A nanobody against an Asgard DUF86 domain-containing protein

Our target is a DUF86 domain-containing protein from the Asgard group: MSDSELKSRVLFLQEALRKLGEIALAKKEDFLAKYTLRDSALRNFQVVIECLTDIGNYMLRRGKQKTPETRAEVFQLLCRAGHLPAELENDLVEMARFRNLHVHTYSAVNLSYMCETLQRRLTFLKKVAALITRVCSSRP

The starting nanobody is: EVQLVESGGGLVQAGGSLRLFCAASGFTVSTSAIAWLRQAPGKRREWVALIYESGKTDYADSVKDRFTISRDNAKNTVSLQMNSLKPEDTAIYFCARQGLFTLDLWGQGTQVTVSS

Folding the sequences together gives this model.
Amino acid sequence: MSDSELKSRVLFLQEALRKLGEIALAKKEDFLAKYTLRDSALRNFQVVIECLTDIGNYMLRRGKQKTPETRAEVFQLLCRAGHLPAELENDLVEMARFRNLHVHTYSAVNLSYMCETLQRRLTFLKKVAALITRVCSSRP
Amino acid sequence: EVQLVESGGGLVQAGGSLRLFCAASGFTVSTSAIAWLRQAPGKRREWVALIYESGKTDYADSVKDRFTISRDNAKNTVSLQMNSLKPEDTAIYFCARQGLFTLDLWGQGTQVTVSS
């Protein structure tokens, strides 16, 4: 990934986080009733996680770390190399699995849970984004 | 070691009742949302019931008013009371821990068979 591609990933990350911030202001009843709002939330979570993974891969290659075999391993290696806080490792690994649960996001309970936890997810993602973009701008 | 283990499955007549148990070890069950899901032969896995950290509950429409999810913090278990069972409730039932983004811990499942 080039520096230009990295900058593009950071911009996509920031835009997706901005959109999630707007969605997080929605009322619960609107969230449960409006599939377009829910689909937008799910899509933007995916974009954030993809961007964080791509940036994480760039950092591992630049630092000449082992090549990760899975998306979860990207975050494990970042934590173990000291680029991200070790206490976040379990949450980051769990986050990396998000794509594989599309079937669960369309059930009424998953939708209620997504609504109930939306702000917690966003707070976590903003924290990770701030850490990963700060470290990414540092030269080894 | 962090585990969920289901029990209480079996064969039951239509209209009958059955109670499933989900035993947690390696973590405190009240610190996470816990879900019951089921998978019938040849079908996709579907969500059935959820109990939140707070104790709030929610149910799939197909089981609402027939199934009750509850938590026993002293025994570190979650249970699913299933009443007015129908043949279409026949499935392997799984309990799972709901993490912030995903279902991050699964039991191996317990078979429920409802005969007509």

The site is mostly helical, and numbering runs sequentially along each chain. The binder's CDR2 faces the target's Val109, Ser112, Tyr113 and Glu116, while CDR3 reaches Glu94, Arg121 and a hydrophobic patch formed by Met95, Phe98, Phe124 and Leu125. All structures here are modelled, and their effects on binding are predicted rather than measured. Every mutation is in the binder, made on the current lead, the best design so far.

Trial 1. With p.Asp58Glu in CDR2, predicted binding is stronger. Aspartate touches the target's Val109 and hydrogen-bonds to Ser112. Glutamate keeps that bond, rests against Ser112 and forms a salt bridge with the target's Lys28. The extra reach probably helps, although binder Tyr52 loses a hydrogen bond. This becomes the current lead.

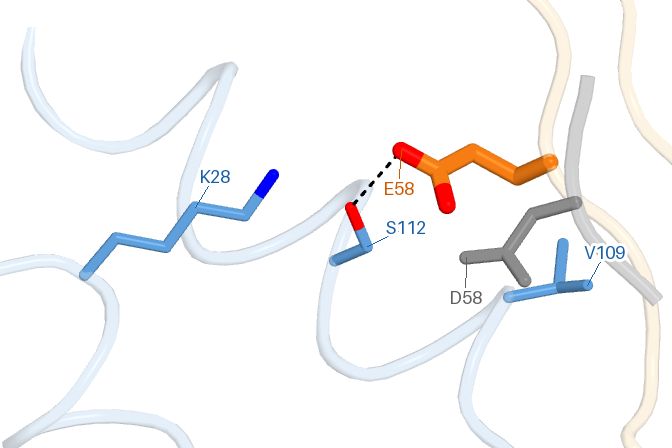
Here p.Asp58Glu appears with the old side chain gray, the new one orange, and target Lys28, Val109 and Ser112 blue. Throughout, dashed lines are the polar contacts of just the one model drawn; some don't hold up in repeat predictions, and the text doesn't count them.

Trial 2. In CDR3, p.Leu100Lys ranks far lower. Leucine lies against the target's Thr117, Arg120, Arg121 and Phe124. Lysine keeps the backbone hydrogen bonds to Glu94 and Arg121, but its side chain now meets Asp91 and Phe124. A positive charge may sit poorly beside these arginines, so leucine stays.

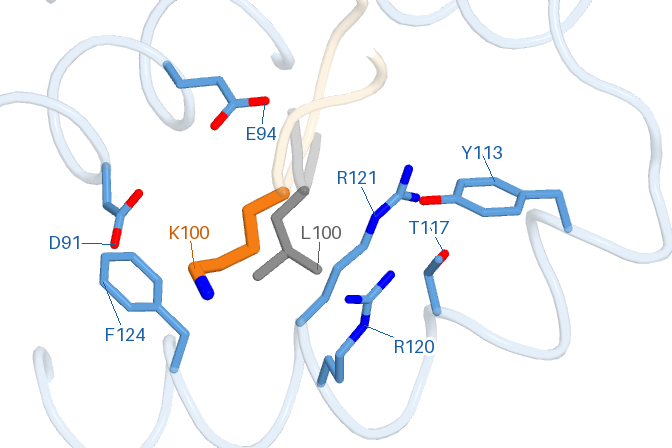
Mutation p.Leu100Lys is shown with target Asp91, Arg120, Arg121 and Phe124.

Trial 3. Predicted affinity falls with p.Tyr59Lys in CDR2. Tyrosine only grazes the target's Ala108 and Val109, and lysine makes no lasting contact. So small a change hardly explains the result, and we keep tyrosine.

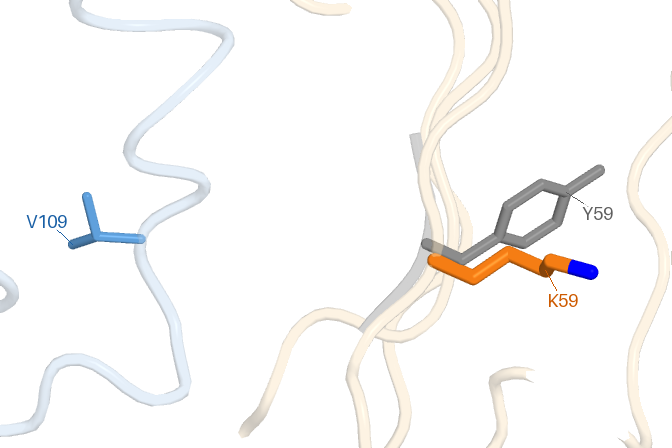
This view shows p.Tyr59Lys with target Val109.

Trial 4. Next, p.Phe101Asn in CDR3 is expected to hurt badly. Phenylalanine nestles among the target's Met95, Phe98, Phe124 and Leu125, also touching Glu94 and Arg121. With asparagine, the complex cannot be modelled reliably. A small polar group presumably cannot replace the ring in this oily patch.

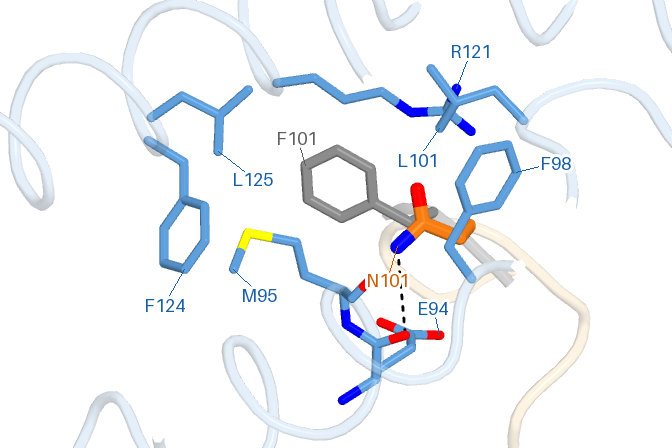
Target Met95, Phe98, Phe124 and Leu125 accompany p.Phe101Asn.

Trial 5. The CDR3 mutation p.Leu100Ile ranks much lower. Leucine's fit along the target's Thr117, Arg120 and Arg121 gives way to an uncertain binding arrangement. Isoleucine is similarly hydrophobic but branches nearer the backbone, which suggests that shape matters here.

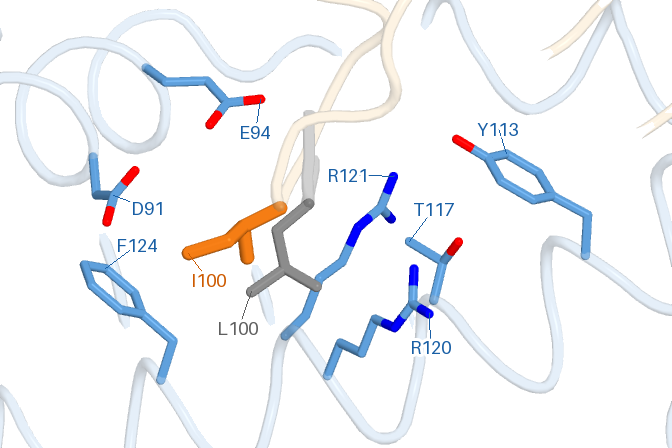
We see p.Leu100Ile with target Thr117, Arg120, Arg121 and Phe124.

Trial 6. In CDR2, p.Tyr52Met raises predicted affinity. Tyrosine touches the target's Tyr113 and Glu116; methionine reaches Ser112 as well, perhaps because a flexible chain follows the helix more closely. Binder Ala33 now touches target Tyr113, and binder Glu53 hydrogen-bonds to it. The Glu58 salt bridge disappears, so it seems dispensable. The current lead now carries Glu58 and Met52.

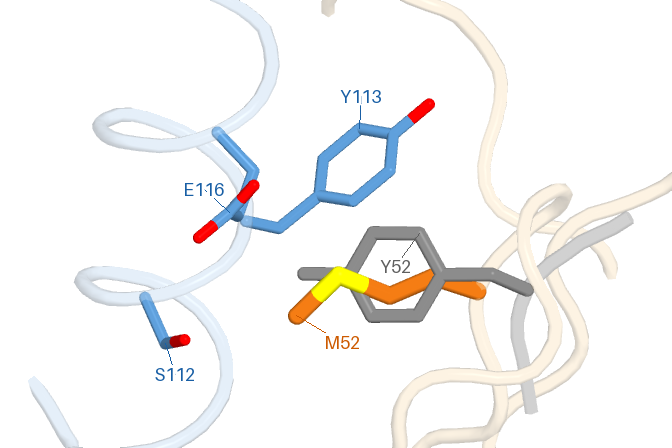
Mutation p.Tyr52Met is drawn with target Ser112, Tyr113 and Glu116.

Trial 7. With p.Asp104Tyr in CDR3, predicted binding is much weaker. Aspartate sits near the like-charged target Glu94, and tyrosine replaces that pairing with a hydrogen bond. But binder Thr102 loses hydrogen bonds to Glu94 and its contact with target Arg97. The bulky ring may unsettle the loop, and aspartate stays.

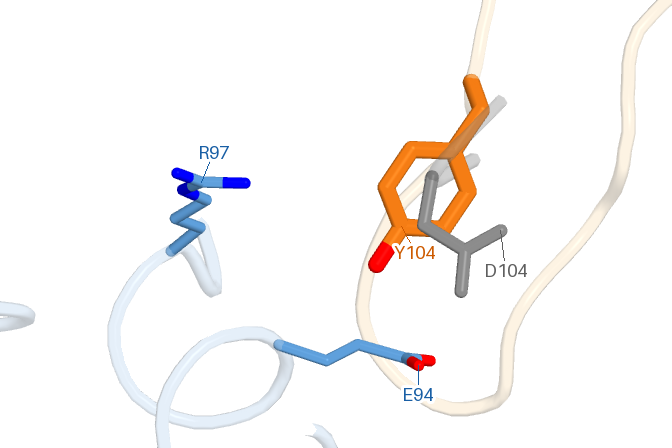
Here is p.Asp104Tyr with target Glu94 and Arg97.

Trial 8. Predicted affinity drops sharply with p.Leu100Pro in CDR3. Leucine's backbone hydrogen-bonds to the target's Glu94 and Arg121, whereas the proline variant has no dependable placement. Proline lacks a backbone NH and restricts the chain, probably disturbing the loop as well as removing leucine's shape.

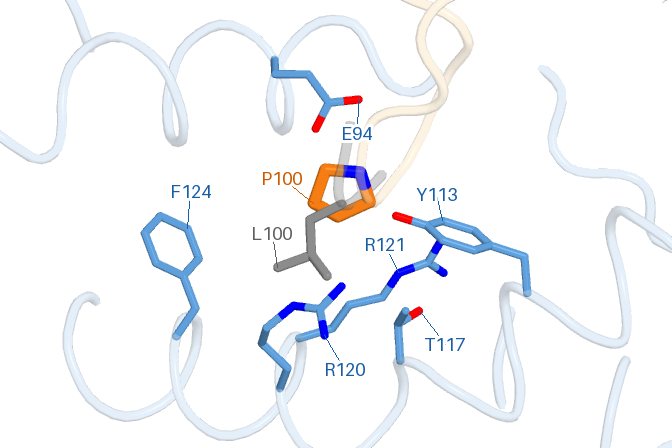
This close-up shows p.Leu100Pro with target Glu94, Arg120 and Arg121.

Trial 9. The design with p.Glu53Gln in CDR2 ranks far lower. Glutamate forms a salt bridge with the target's Arg120 and a hydrogen bond with Tyr113. Glutamine, similar in size but neutral, holds no persistent contact, and binder Thr102 loses bonds to target Glu94. The negative charge appears important.

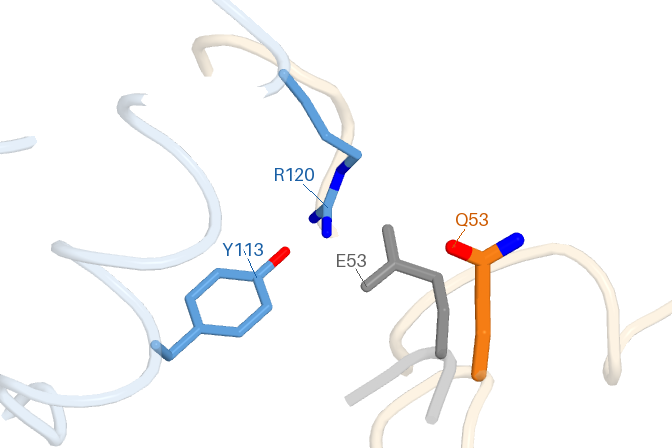
Target Tyr113 and Arg120 are drawn with p.Glu53Gln.

Trial 10. Also in CDR2, p.Leu50Tyr is expected to hurt considerably. Both residues touch the target's Val109 and Tyr113, but binder Met52 loses contact with target Ser112, and binder Glu53 its hydrogen bond to Tyr113. The ring may crowd its neighbours. The returning salt bridge from Glu58 to target Lys28 does not compensate.

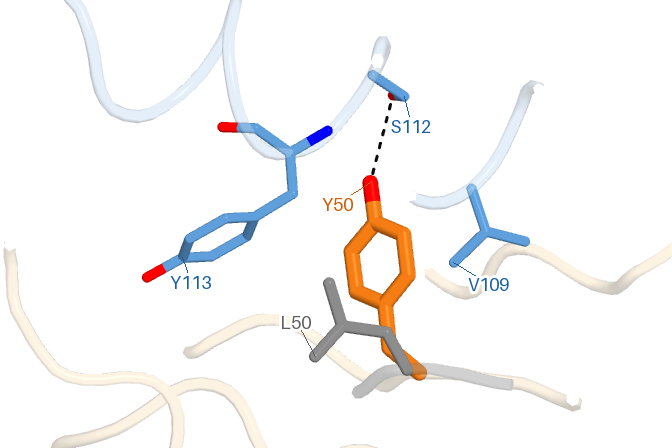
We see p.Leu50Tyr with target Val109, Ser112 and Tyr113.

Trial 11. Back in CDR3, p.Phe101Asp makes predicted binding far weaker. The variant yields no trustworthy model of the complex. Aspartate would remove the ring from the hydrophobic patch and bring negative charge near the target's Glu94, both plausibly costly.

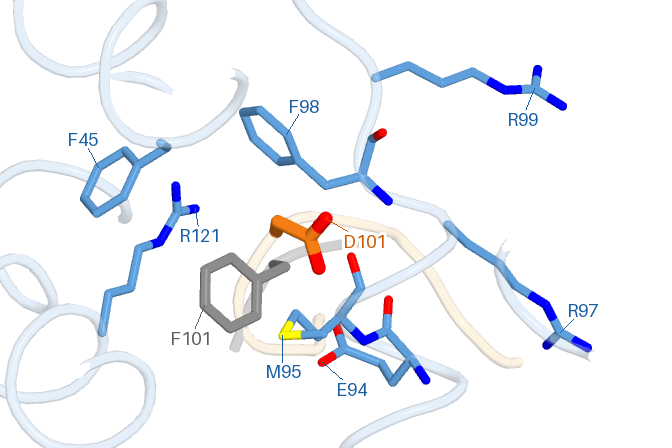
Laid onto the earlier design's pose, p.Phe101Asp appears with target Glu94, Met95 and Phe98.

Trial 12. In CDR1, p.Ala33Val ranks much lower. Alanine's methyl group rests against the target's Tyr113; with valine, the binder's position becomes uncertain. There may be no room for a branched side chain beside that ring.

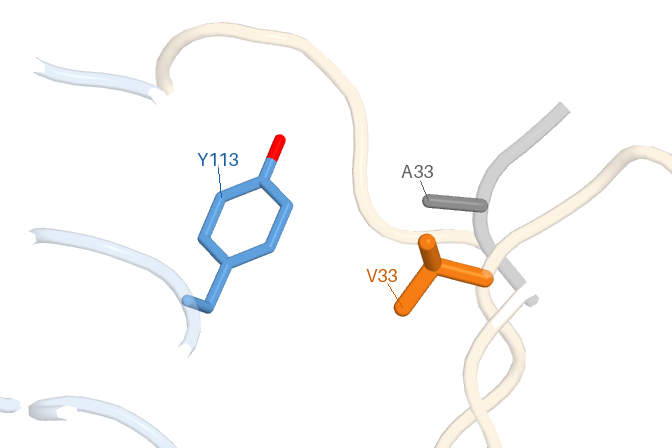
Mutation p.Ala33Val is shown with target Tyr113.

Trial 13. With p.Phe101Gln in CDR3, predicted affinity falls steeply. Phenylalanine's fit against the target's Met95, Phe98, Phe124 and Leu125 again has no convincing replacement in the model. Glutamine is longer than asparagine and uncharged, so the missing nonpolar surface is the likely problem.

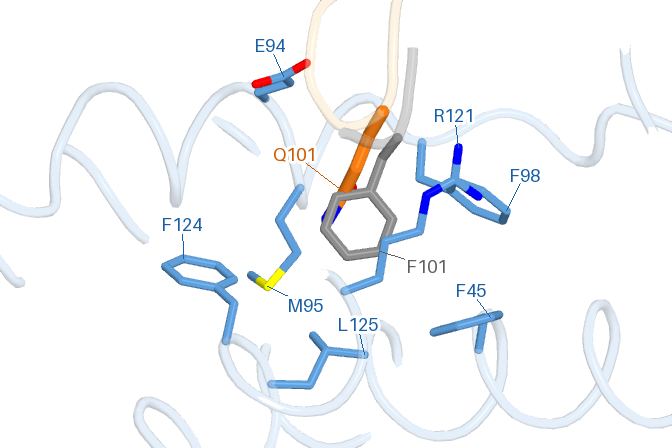
Here is p.Phe101Gln with target Met95, Phe98, Phe124 and Leu125.

Trial 14. At the neighbouring CDR3 position, p.Leu100Asn ranks far lower. Asparagine preserves the backbone bonds and adds a hydrogen bond to the target's Arg120, but gives up leucine's close fit against Thr117, Arg120 and Arg121. Taken together, the replacements suggest that both leucine's shape and its hydrophobicity matter.

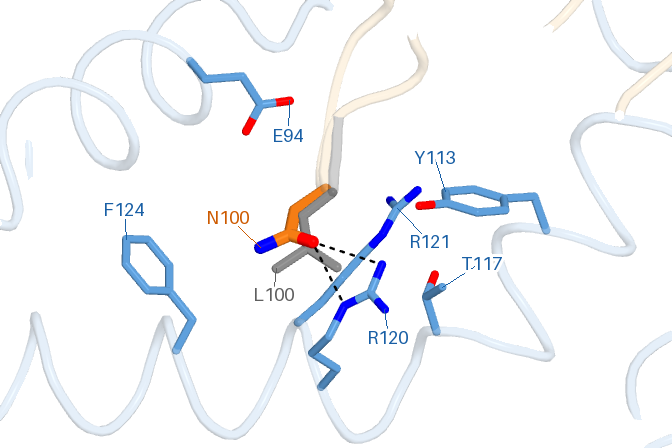
This view shows p.Leu100Asn with target Thr117, Arg120 and Arg121.

Trial 15. Predicted binding is much weaker with p.Leu50Asp in CDR2. Leucine covers the target's Val109 and Tyr113, while the aspartate variant cannot be placed with confidence. Burying a charge there is probably costly. Given the tyrosine result, this position seems to need a medium-sized, nonpolar residue.

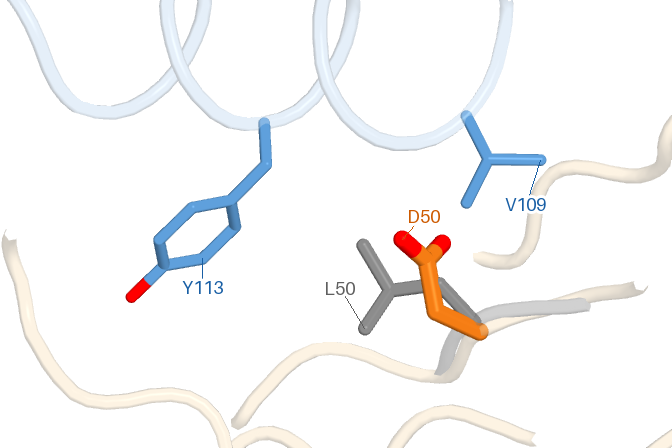
Target Val109 and Tyr113 appear with p.Leu50Asp, laid onto the earlier design's pose.

Trial 16. In CDR3, p.Phe101Gly is expected to hurt severely. No reliable arrangement emerges once the side chain facing the target's hydrophobic patch is removed. Glycine adds neither charge nor a polar group, which points to loss of the ring as the common cause, although it may also loosen the loop.

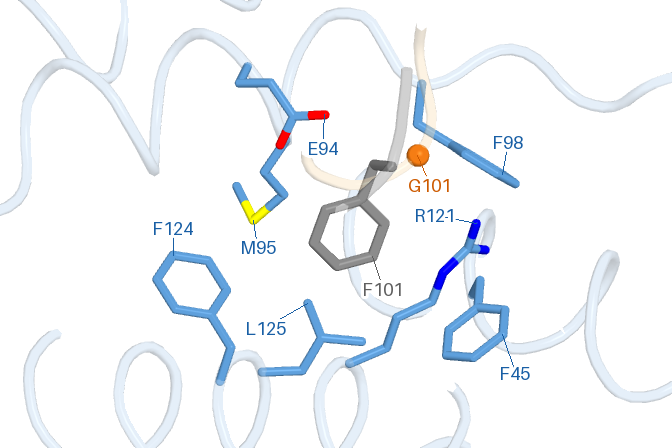
Superimposed on the earlier design's pose, p.Phe101Gly is shown with target Met95, Phe98, Phe124 and Leu125.

Trial 17. The CDR3 mutation p.Gln98Val ranks far lower. Both residues touch the target's Tyr113, and valine adds a backbone hydrogen bond to it. Binder Thr102 loses its bond to the backbone of target Glu94, while gaining a close contact with that residue. These shifts do not clearly explain so large a drop. Glutamine stays.

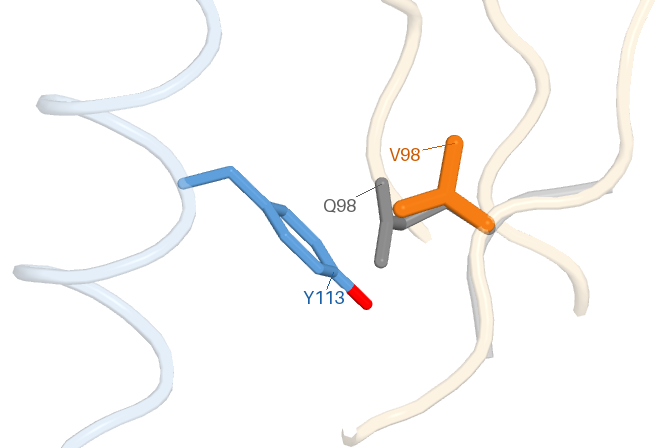
We see p.Gln98Val with target Tyr113.

The best design overall carries just p.Asp58Glu and p.Tyr52Met. It ranks far higher than the start, and its predicted interface is confident: EVQLVESGGGLVQAGGSLRLFCAASGFTVSTSAIAWLRQAPGKRREWVALIMESGKTEYADSVKDRFTISRDNAKNTVSLQMNSLKPEDTAIYFCARQGLFTLDLWGQGTQVTVSS

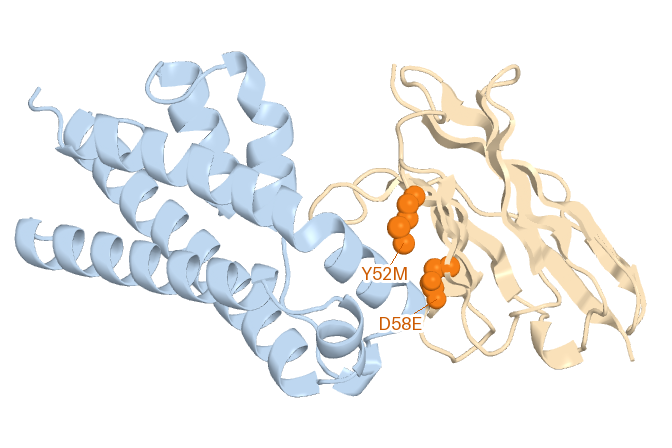
The whole final complex has the target pale blue, the binder pale orange, and the side chains that differ from the start as orange spheres.

So what does this target want? In CDR3, the predictions favor Phe101 for the target's hydrophobic patch, Leu100 along its Thr117, Arg120 and Arg121, and a loop that lets Thr102 hydrogen-bond to its Glu94. Around the target's Tyr113, they favor a small Ala33, a nonpolar Leu50, a flexible Met52 and the original Gln98. The binder's acidic residues complete the picture: Glu53 pairs with target Arg120, and Glu58 reaches target Ser112.

The predictions argue against polar residues or glycine at binder position 101, where other large hydrophobic residues remain untested, and against altering Leu100's shape or polarity. They also discourage extra bulk at 33, 50 or 104, negative charge at 50, neutralizing 53, and lysine at 59. Here, a new hydrogen bond seldom appears to repay disturbing the fit around it.